The target is a heavy-metal-associated (HMA) domain of rat copper-transporting ATPase 2. Its binding site spans two helices and adjoining loops, where a methionine-rich hydrophobic patch lies beside acidic side chains.

Target sequence: RTAVLTITGIPRDSSVQPMEDMLSQMKGVQQIDISLAEGTGAVLYDPSVVSSDELRTAVEDMGFEVS

Starting antibody Fv: VH: EVQLVQSGAEVKKPGASVKVSCKASGYTFTVYFMHWVRQAPGQGLEWIGYIFFFGGYTTYARKFQGRVTMTADTSTSTVYMELSSLRSEDTAVYYCARGLGPFQRTFAYWGQGTLVTVSS VL: DVQVTQSPSSLSASVGDRVTITCRSSQSLRRSSGRNVLSWYLHKPGKAPQLLIYEASKRASGVPDRFSGSGSGTDFTLTISSLQPEDFATYYCQQSYKLPLTFGQGTKVEIK

A model of the two together, with the target as the first chain:
């Protein structure tokens, strides 16, 4: 099972690896796709392991926006 | 029980360096950010920066960039903060602090503080 | 940088008094989820700061219910409904919206 959470407002000068490392430590996160050109990211996750609210809160705490 | 235990007070001369340790226990060390905050005499609280152990990423306040280095030893669950080129205005109590949750920047747990005195 | 400014800088009060401290941010601290990422701490000399309130209004574990927080966006208030002898301390607000993390200049609450 896979759901998607979208990150927005990623600065063009961001380093992709730190964002991926931080997000990948979250249990239930399956895949992370970052587009610096568009300033967006997609986080694919298992909703039976982590809720969308839990994931949104964690992403916001890291300083990113969620749409 | 979360505990953060810091190294003891230090007296340093201007131009020297100091390395303060913070040993963590009671939680999974590698999943939380560790922050450092200081308070100079008669002043408020000032954030210095953080280290994120998974990947070893650090971020420092602009004021300290170039003078501060944070490192960690995951085998001993210990964070180190080294401040170089010390000046008298670096005299302060230095605290390590951990967030309420893994990424939260609201400090629920604090070390007991380490007084660093910089004097001639 | 986000600046937070407290008012007043100090106050004198008696045990049993209602105390109100304000914190104003130079920009909104509200996340898209609606969470206001503003915290309040109590600090006594020789001790580590103690978290009182997080996300503007949520009491930290073990904090007495005489402490309450309110506000949103740029304007926040810490209220102590009935001041106790152990509450004489310096109080700090802290924004956690953007790095660098910043604290208010502090409010010293002294016994009258």
């Amino acid at each position: 099972r896979t759901a998607v959470l979208t990150i927005t407002g990623i600065p063009r000068d961001s380093s992709v690896q730190p964002m991926e490392d931080m997000l990948s430590q979250m249990k239930g996160v399956q895949q992370i796709d970052i587009s610096l050109a568009e300033g967006t990211g997609a986080v694919l996750y298992d909703p039976s392991v982590v809720s969308s609210d839990e994931l949104r809160t964690a992403v916001e705490d890291m300083g990113f926006e969620v749409s | 029980e979360v505990q953060l235990v810091q190294s003891g007070a230090e007296v340093k001369k201007p131009g020297a360096s100091v390395k303060v340790s913070c040993k963590a226990s009671g939680y999974t060390f590698t999943v939380y950010f560790m922050h450092w905050v200081r308070q100079a005499p008669g002043q408020g609280l000032e954030w210095i920066g953080y280290i994120f152990f998974f990947g070893g990423y650090t971020t420092y306040a602009r004021k300290f960039q170039g003078r501060v280095t944070m490192t960690a030893d995951t085998s001993t669950s210990t964070v180190y903060m080294e401040l170089s080129s010390l000046r008298s205005e670096d005299t302060a109590v230095y605290y390590c602090a951990r967030g309420l949750g893994p990424f939260q920047r609201t400090f629920a747990y604090w070390g007991q503080g380490t007084l660093v005195t910089v004097s001639s | 940088d986000v600046q937070v400014t407290q008012s007043p800088s100090s106050l004198s009060a008696s045990v049993g008094d209602r105390v109100t401290i304000t914190c104003r941010s130079s920009q909104s601290l509200r996340r898209s989820s609606g969470r206001n990422v503003l915290s309040w701490y109590l600090h006594k000399p020789g001790k580590a700061p103690q978290l009182l309130i997080y996300e503007a209004s949520k009491r930290a574990s073990g904090v007495p219910d005489r402490f309450s927080g309110s506000g949103s966006g740029t304007d926040f208030t810490l209220t102590i409904s009935s001041l106790q002898p152990e509450d004489f301390a310096t109080y700090y607000c802290q924004q956690s919206y953007k790095l660098p993390l910043t604290f208010g200049q502090g409010t010293k609450v002294e016994i009258k």

All structures and binding effects here are a model's predictions, plausible but not measured. Numbering is sequential along each chain. Antibody residues carry a VH or VL label, and unlabelled residues belong to the target.

At the start, VH Phe33, Phe52, Phe54 and Tyr57 cover the helix bearing Pro18, Asp21, Met22 and Gln25, while VH Phe103 reaches from Met26 to Met62. CDR-L1 meets the acidic pair Glu60 and Asp61. Each candidate is built on the best design so far, called the reference, and compared with it.

Against the starting reference, VH F54A with VL R30Q likely ties on binding. VH Phe54 in CDR-H2 rests against Asp21 and Gln25, which alanine hardly reaches. VL position 30 has no lasting contact either way, but VL Ser32 gains a hydrogen bond to Glu65, which may offset the lost packing.

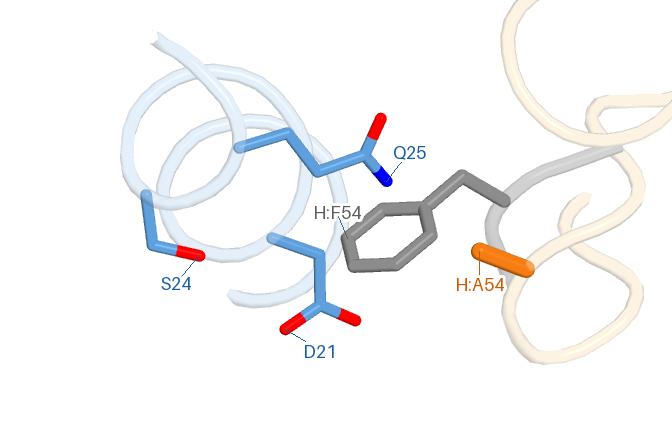
VH F54A is shown with the old side chain gray, the new one orange, and target residues Asp21, Ser24 and Gln25 blue. Each close-up shows one of several predicted models, with close polar atoms joined by dashes; the text counts only contacts that most of the models share.

Per the model, VH Y57H with VH R105A probably lowers affinity, though the result is uncertain. Histidine keeps the tyrosine's packing on Pro18 and its hydrogen bond to Asp21. In CDR-H3, alanine gives up the arginine's hydrogen bonds to the backbone of Asp61 and Met62. Either substitution could be responsible.

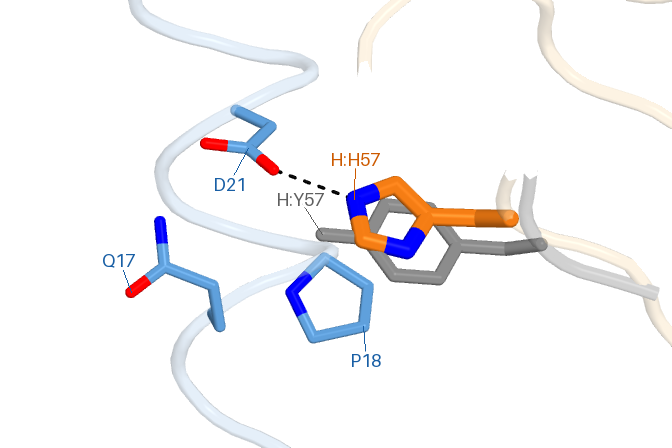
VH Y57H is shown beside Gln17, Pro18 and Asp21.

VH Y57N with VL R35N yields a binder predicted to grip far less firmly than the reference. The pair removes a ring lying against Pro18 and Asp21, along with the arginine's salt bridges to Glu60 and Asp61. Short, neutral asparagine presumably replaces neither, but the model cannot place this candidate reliably.

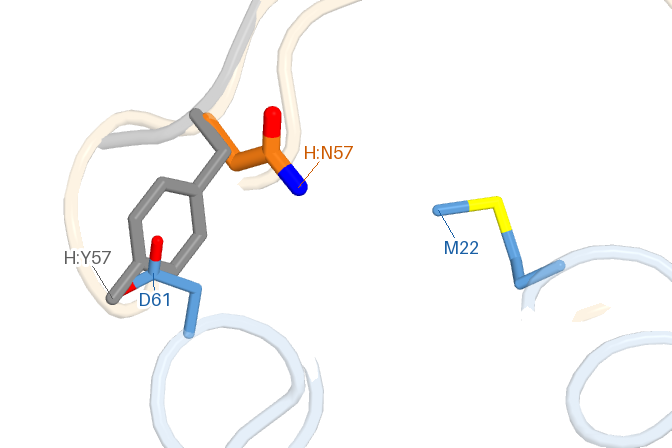
VH Y57N appears with Met22 and Asp61, the old binder overlaid on the new pose.

VH Q104S with VL L101A gives a much tighter binder in the prediction. VH position 104 only grazes Asp61 before and after, and VL position 101 in CDR-L3 makes no stable contact. Elsewhere, VH Tyr57 gains packing on Met22 and VH Phe103 on Leu23. The smaller side chains may let these rings settle better. Both substitutions pass into the new reference.

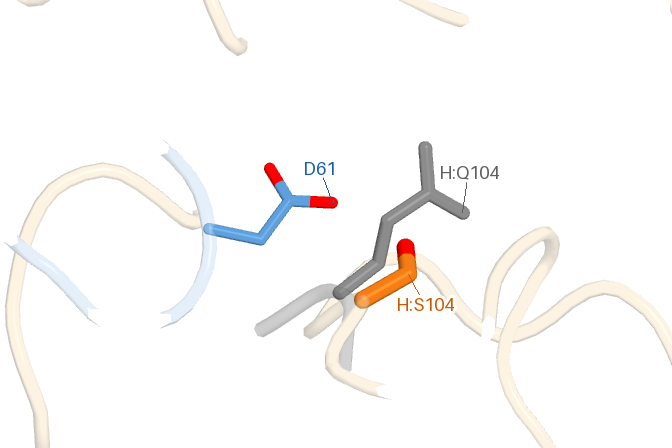
VH Q104S is shown near Asp61.

Against this reference, VH F33L with VL S33T likely binds about equally well in the model. Leucine in CDR-H1 only brushes Met22, where phenylalanine packed, and VH Tyr57 also loses that methionine. Threonine retains a hydroxyl for bonding to Glu60 and adds packing and a backbone hydrogen bond there, so gains and losses may cancel.

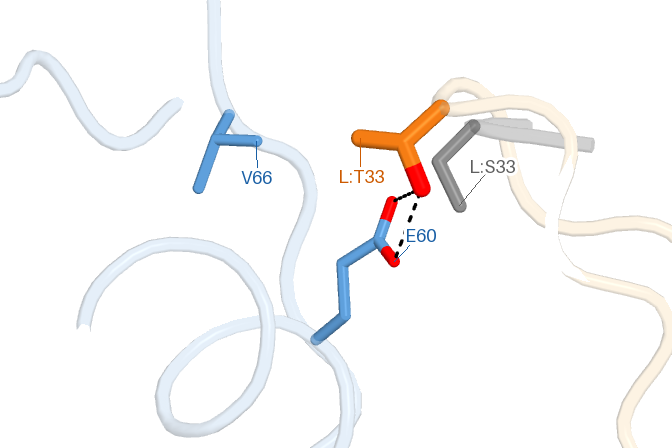
VL S33T is shown with Glu60 and Val66.

The model suggests that VH S104H with VL S33K lowers affinity. Histidine gains a hydrogen bond to Asp61. Lysine trades the serine's bond to Glu60 for a salt bridge with Asp53, but lies close to the positive Arg56. That repulsion, or VH Phe103 losing Leu23, may outweigh the new polar contacts.

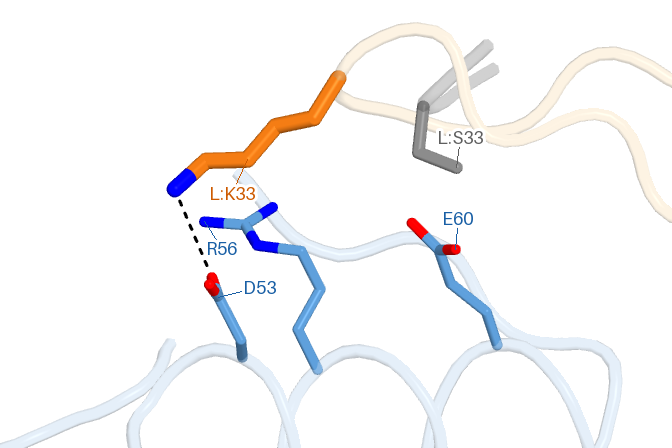
VL S33K is shown with Asp53, Arg56 and Glu60.

VL S32Y with VL S33E is expected to hold the target much less firmly. Tyrosine keeps a hydrogen bond to Glu65 and adds contact with Val66, but glutamate loses the serine's bond to Glu60, plausibly because the acids repel. VH Phe52 also loses its packing on Gln25, and VL Arg31 its packing on Glu60.

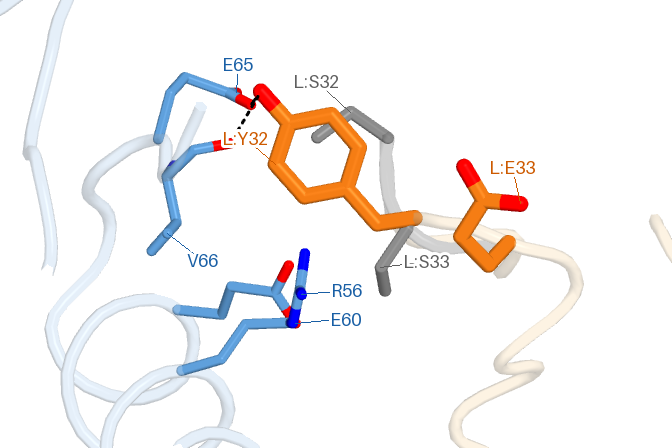
VL S32Y and S33E appear with Arg56, Glu60, Glu65 and Val66.

VH R105I with VL R31Y yields a slightly tighter predicted binder. Isoleucine drops the arginine's hydrogen bond to the Asp61 backbone, while tyrosine lies against Glu60 as its predecessor did. The contacts do not explain the small gain. This candidate becomes the reference.

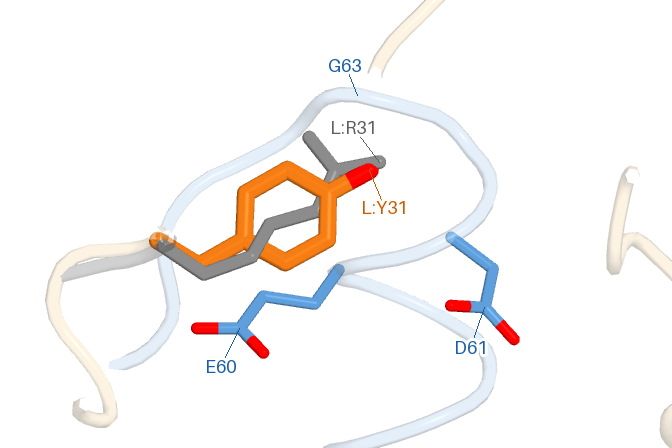
VL R31Y is shown with Glu60, Asp61 and Gly63.

Against the updated reference, VL Y31R with VL L99Y likely ties on predicted binding. The restored arginine hydrogen-bonds to the Glu60 backbone, while VL Ser33 loses its own backbone bond to that residue, perhaps an even exchange. In CDR-L3, tyrosine just reaches Asp61, where leucine had no lasting contact.

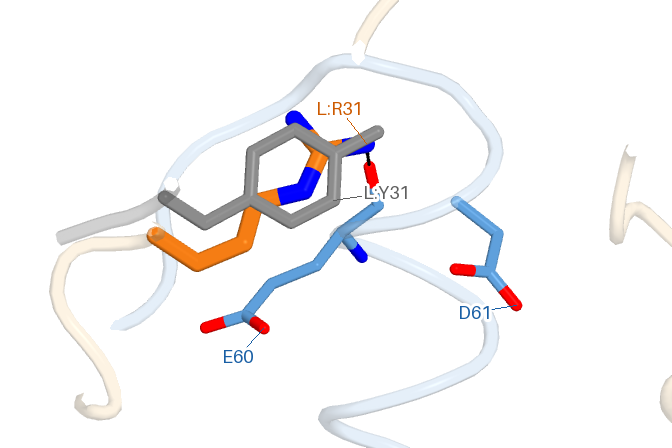
VL Y31R is shown beside Glu60 and Asp61.

Per the model, VH F54A with VL L99Y reduces affinity. Alanine still meets Gln25 but no longer covers Asp21, and the tyrosine only skims Asp61. VL Ser32 loses its bond to Glu65, the bond it gained when VH F54A was part of a tie. That difference may matter, though the partner substitution and the reference also differ.

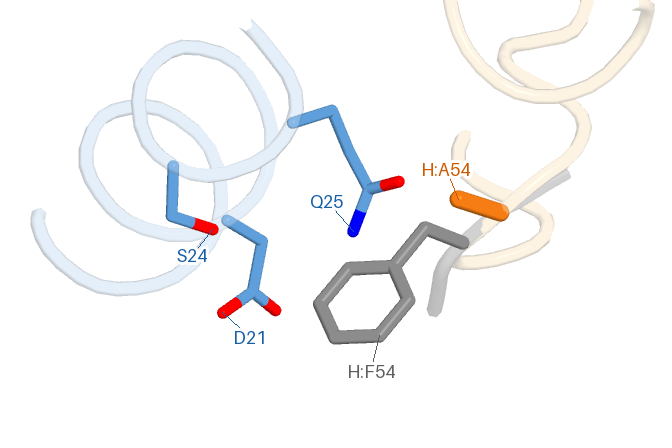
VH F54A is shown with Asp21, Ser24 and Gln25.

VH F103Y with VL Y31R produces a far weaker computed grip. VH Phe103 sits among Met22, Met26, Ala58, Asp61 and Met62. Tyrosine hydrogen-bonds to Gln25 and the Met22 backbone but leaves Met26, and VH Phe54 and Tyr57 each lose some packing. Since VL Y31R makes the same contacts as in the earlier tie, the likelier cause is a polar hydroxyl disturbing a hydrophobic patch.

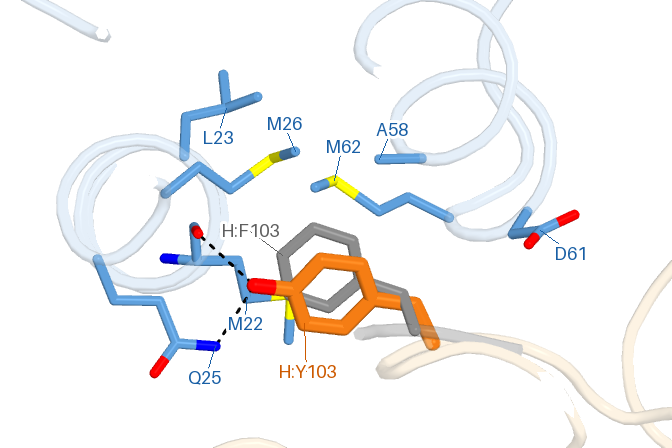
VH F103Y is shown among Met22, Gln25, Met26, Ala58, Asp61 and Met62.

VH F33M with VL S33Y gives a much looser binder in the model, and a different pose. Methionine meets Pro18 instead of Met22, while tyrosine abandons Glu60 for Ala37. A bulky ring may not fit where serine bonded to Glu60, although losing the VH ring could also drive the shift.

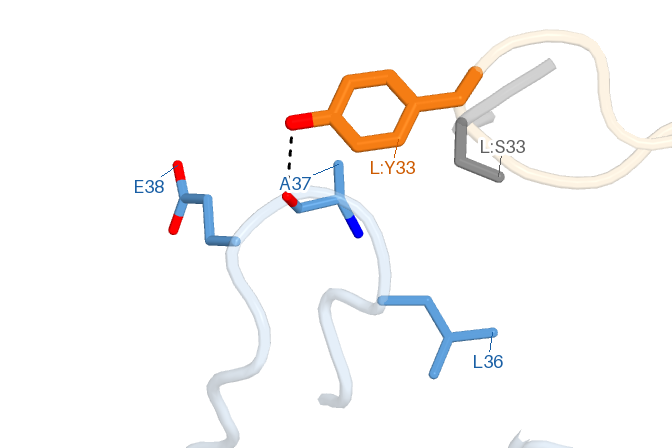
VL S33Y appears with Leu36, Ala37 and Glu38, the old binder overlaid on the new pose.

Against the reference, VH V31N with VL L99Y is predicted to lose on binding. Valine in CDR-H1 packs against Gln25, which the more polar asparagine scarcely touches. The tyrosine remains at the fringe of Asp61 and Met62. CDR-L1 gains hydrogen bonds to the target backbone, apparently without compensating.

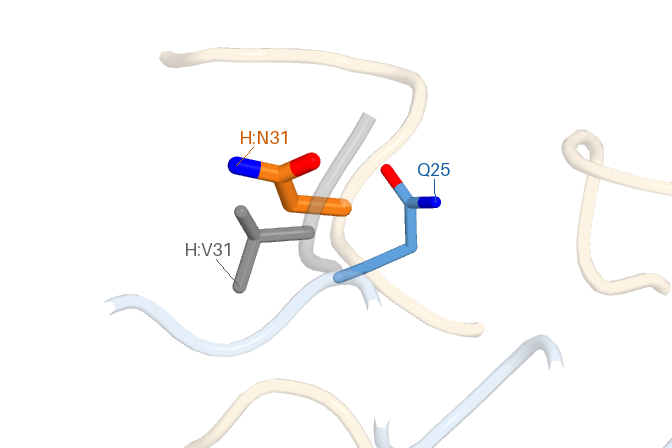
VH V31N is shown beside Gln25.

According to the model, VH F29D with VL Y31R leaves affinity about unchanged. Neither residue at VH position 29 engages the target steadily. Arginine again bonds to the Glu60 backbone and VL Ser32 gains a bond to Glu60, possibly balancing the packing that VH Phe54 loses at Asp21.

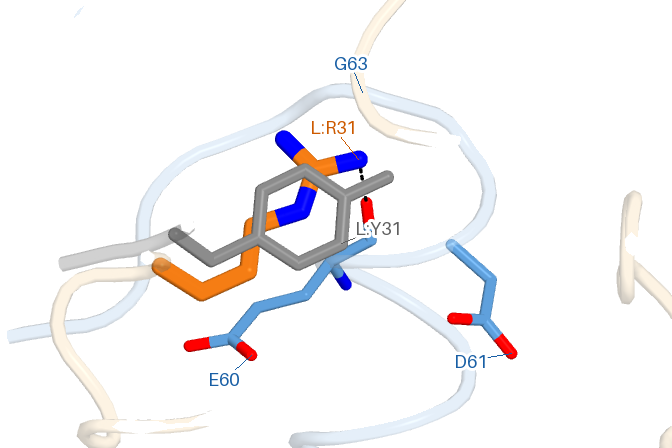
VL Y31R is shown with Glu60, Asp61 and Gly63.

VH F103M with VL R35S yields a binder expected to grip far less firmly than the reference. Flexible methionine replaces the flat ring that spans the hydrophobic patch, and short, uncharged serine cannot reproduce the arginine's salt bridges to Glu60 and Asp61. The model settles on no dependable pose, so the new contacts are unknown. The candidate may have lost two anchors at once, but their contributions cannot be separated.

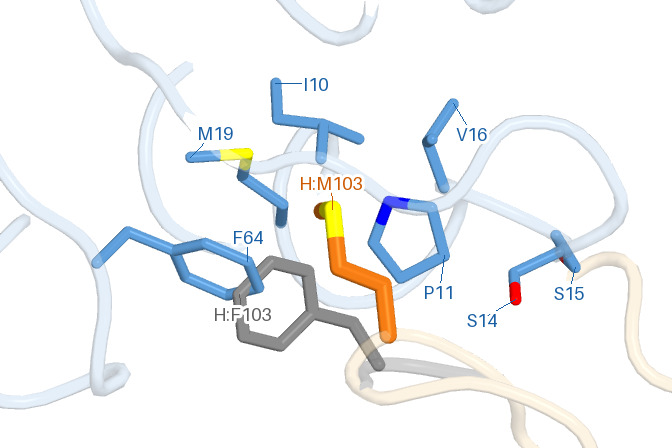
VH F103M appears with Ile10, Pro11, Val16, Met19 and Phe64, the old binder overlaid on the new pose.

VH T30Y with VH F54R, applied to the reference, gives a looser modelled binder. Tyrosine forfeits the threonine's hydrogen bond to Gln25. Arginine bonds to Ser24 and the Asp21 backbone but lacks the phenylalanine's packing on Gln25, and VH Phe103 shifts from Met26 to Gln25. The added polar contacts seem a poor trade for the original fit.

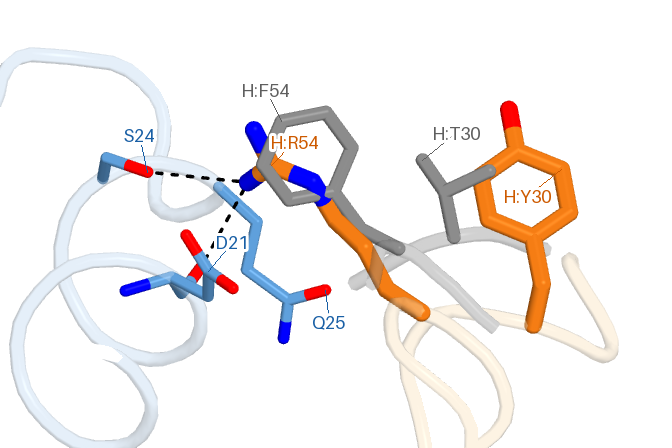
VH F54R and VH T30Y are shown with Asp21, Ser24 and Gln25.

Against the reference, VH I105A with VL Y31R is predicted to win on binding. Neither isoleucine nor alanine at VH position 105 holds a lasting contact with the target. Arginine bonds to the Glu60 backbone while VL Ser33 loses its backbone bond to that residue, an exchange already seen in a tie. Because VL Y31R brings no gain with its other partners, the smaller CDR-H3 side chain may be what helps, though the contacts do not show how. Both substitutions are carried into the new reference.

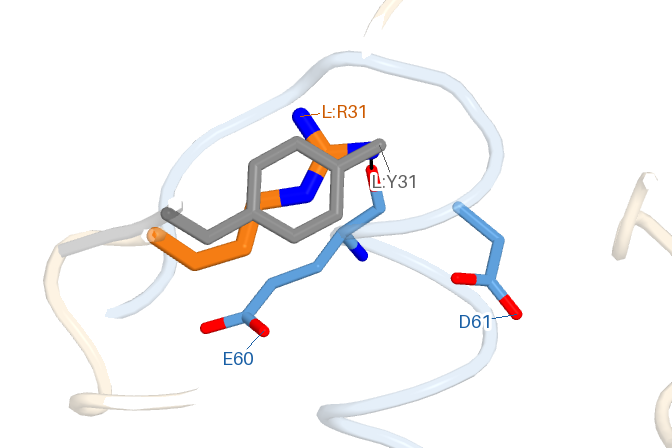
VL Y31R is shown next to Glu60 and Asp61.

Per the model, VL S33Y with VL R35N sharply lowers affinity. In the reference, the serine hydrogen-bonds to Glu60, and the arginine lies against Thr57 while pairing with Glu60 and Asp61. Replacing both leaves the binder without a reliable placement, plausibly because CDR-L1 loses its hold on the acidic pair.

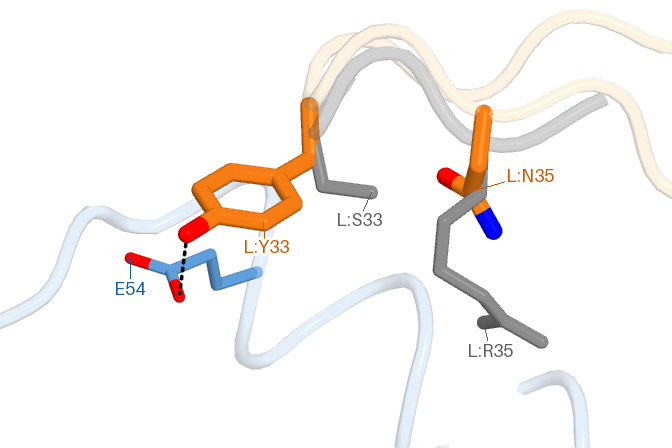
VL S33Y and VL R35N appear with Glu54, the old binder overlaid on the new pose.

The best design overall is the candidate made with VH I105A and VL Y31R. It differs from the start by VH Q104S, VH R105A and VL L101A, with VL position 31 back at its original arginine. It is predicted to bind far better than the start, and the model is confident in its interface.

Final antibody Fv: VH: EVQLVQSGAEVKKPGASVKVSCKASGYTFTVYFMHWVRQAPGQGLEWIGYIFFFGGYTTYARKFQGRVTMTADTSTSTVYMELSSLRSEDTAVYYCARGLGPFSATFAYWGQGTLVTVSS VL: DVQVTQSPSSLSASVGDRVTITCRSSQSLRRSSGRNVLSWYLHKPGKAPQLLIYEASKRASGVPDRFSGSGSGTDFTLTISSLQPEDFATYYCQQSYKLPATFGQGTKVEIK

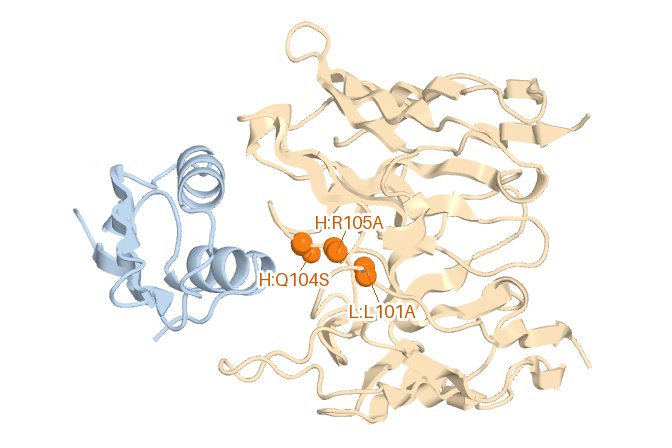
The final complex is shown with the target pale blue, the binder pale orange, and the side chains that differ from the start as orange spheres.

The predictions favor a binder that covers the methionine patch with aromatic rings. VH Phe103 is central, touching Met22, Met26, Ala58, Asp61 and Met62. VH Phe33, Phe52, Phe54 and Tyr57 line the helix from Pro18 to Gln25, with the tyrosine also hydrogen-bonding to Asp21, while VH Val31 and VH Pro102 add nonpolar packing at Gln25 and Met26. At the acidic pair, the model favors arginine at VL position 35 for salt bridges and a small hydroxyl side chain, serine or threonine, at VL position 33. Either arginine or tyrosine at VL position 31 can rest against Glu60.

The predicted gains come with small side chains at VH positions 104 and 105 and VL position 101, which themselves hardly meet the target. Because substitutions come in pairs, the cautions are inferences: avoid a hydroxyl or a flexible chain at VH position 103, a bulky or charged residue at VL position 33, and loss of the positive charge at VL position 35. In these models, an extra hydrogen bond seldom makes up for disturbed aromatic packing.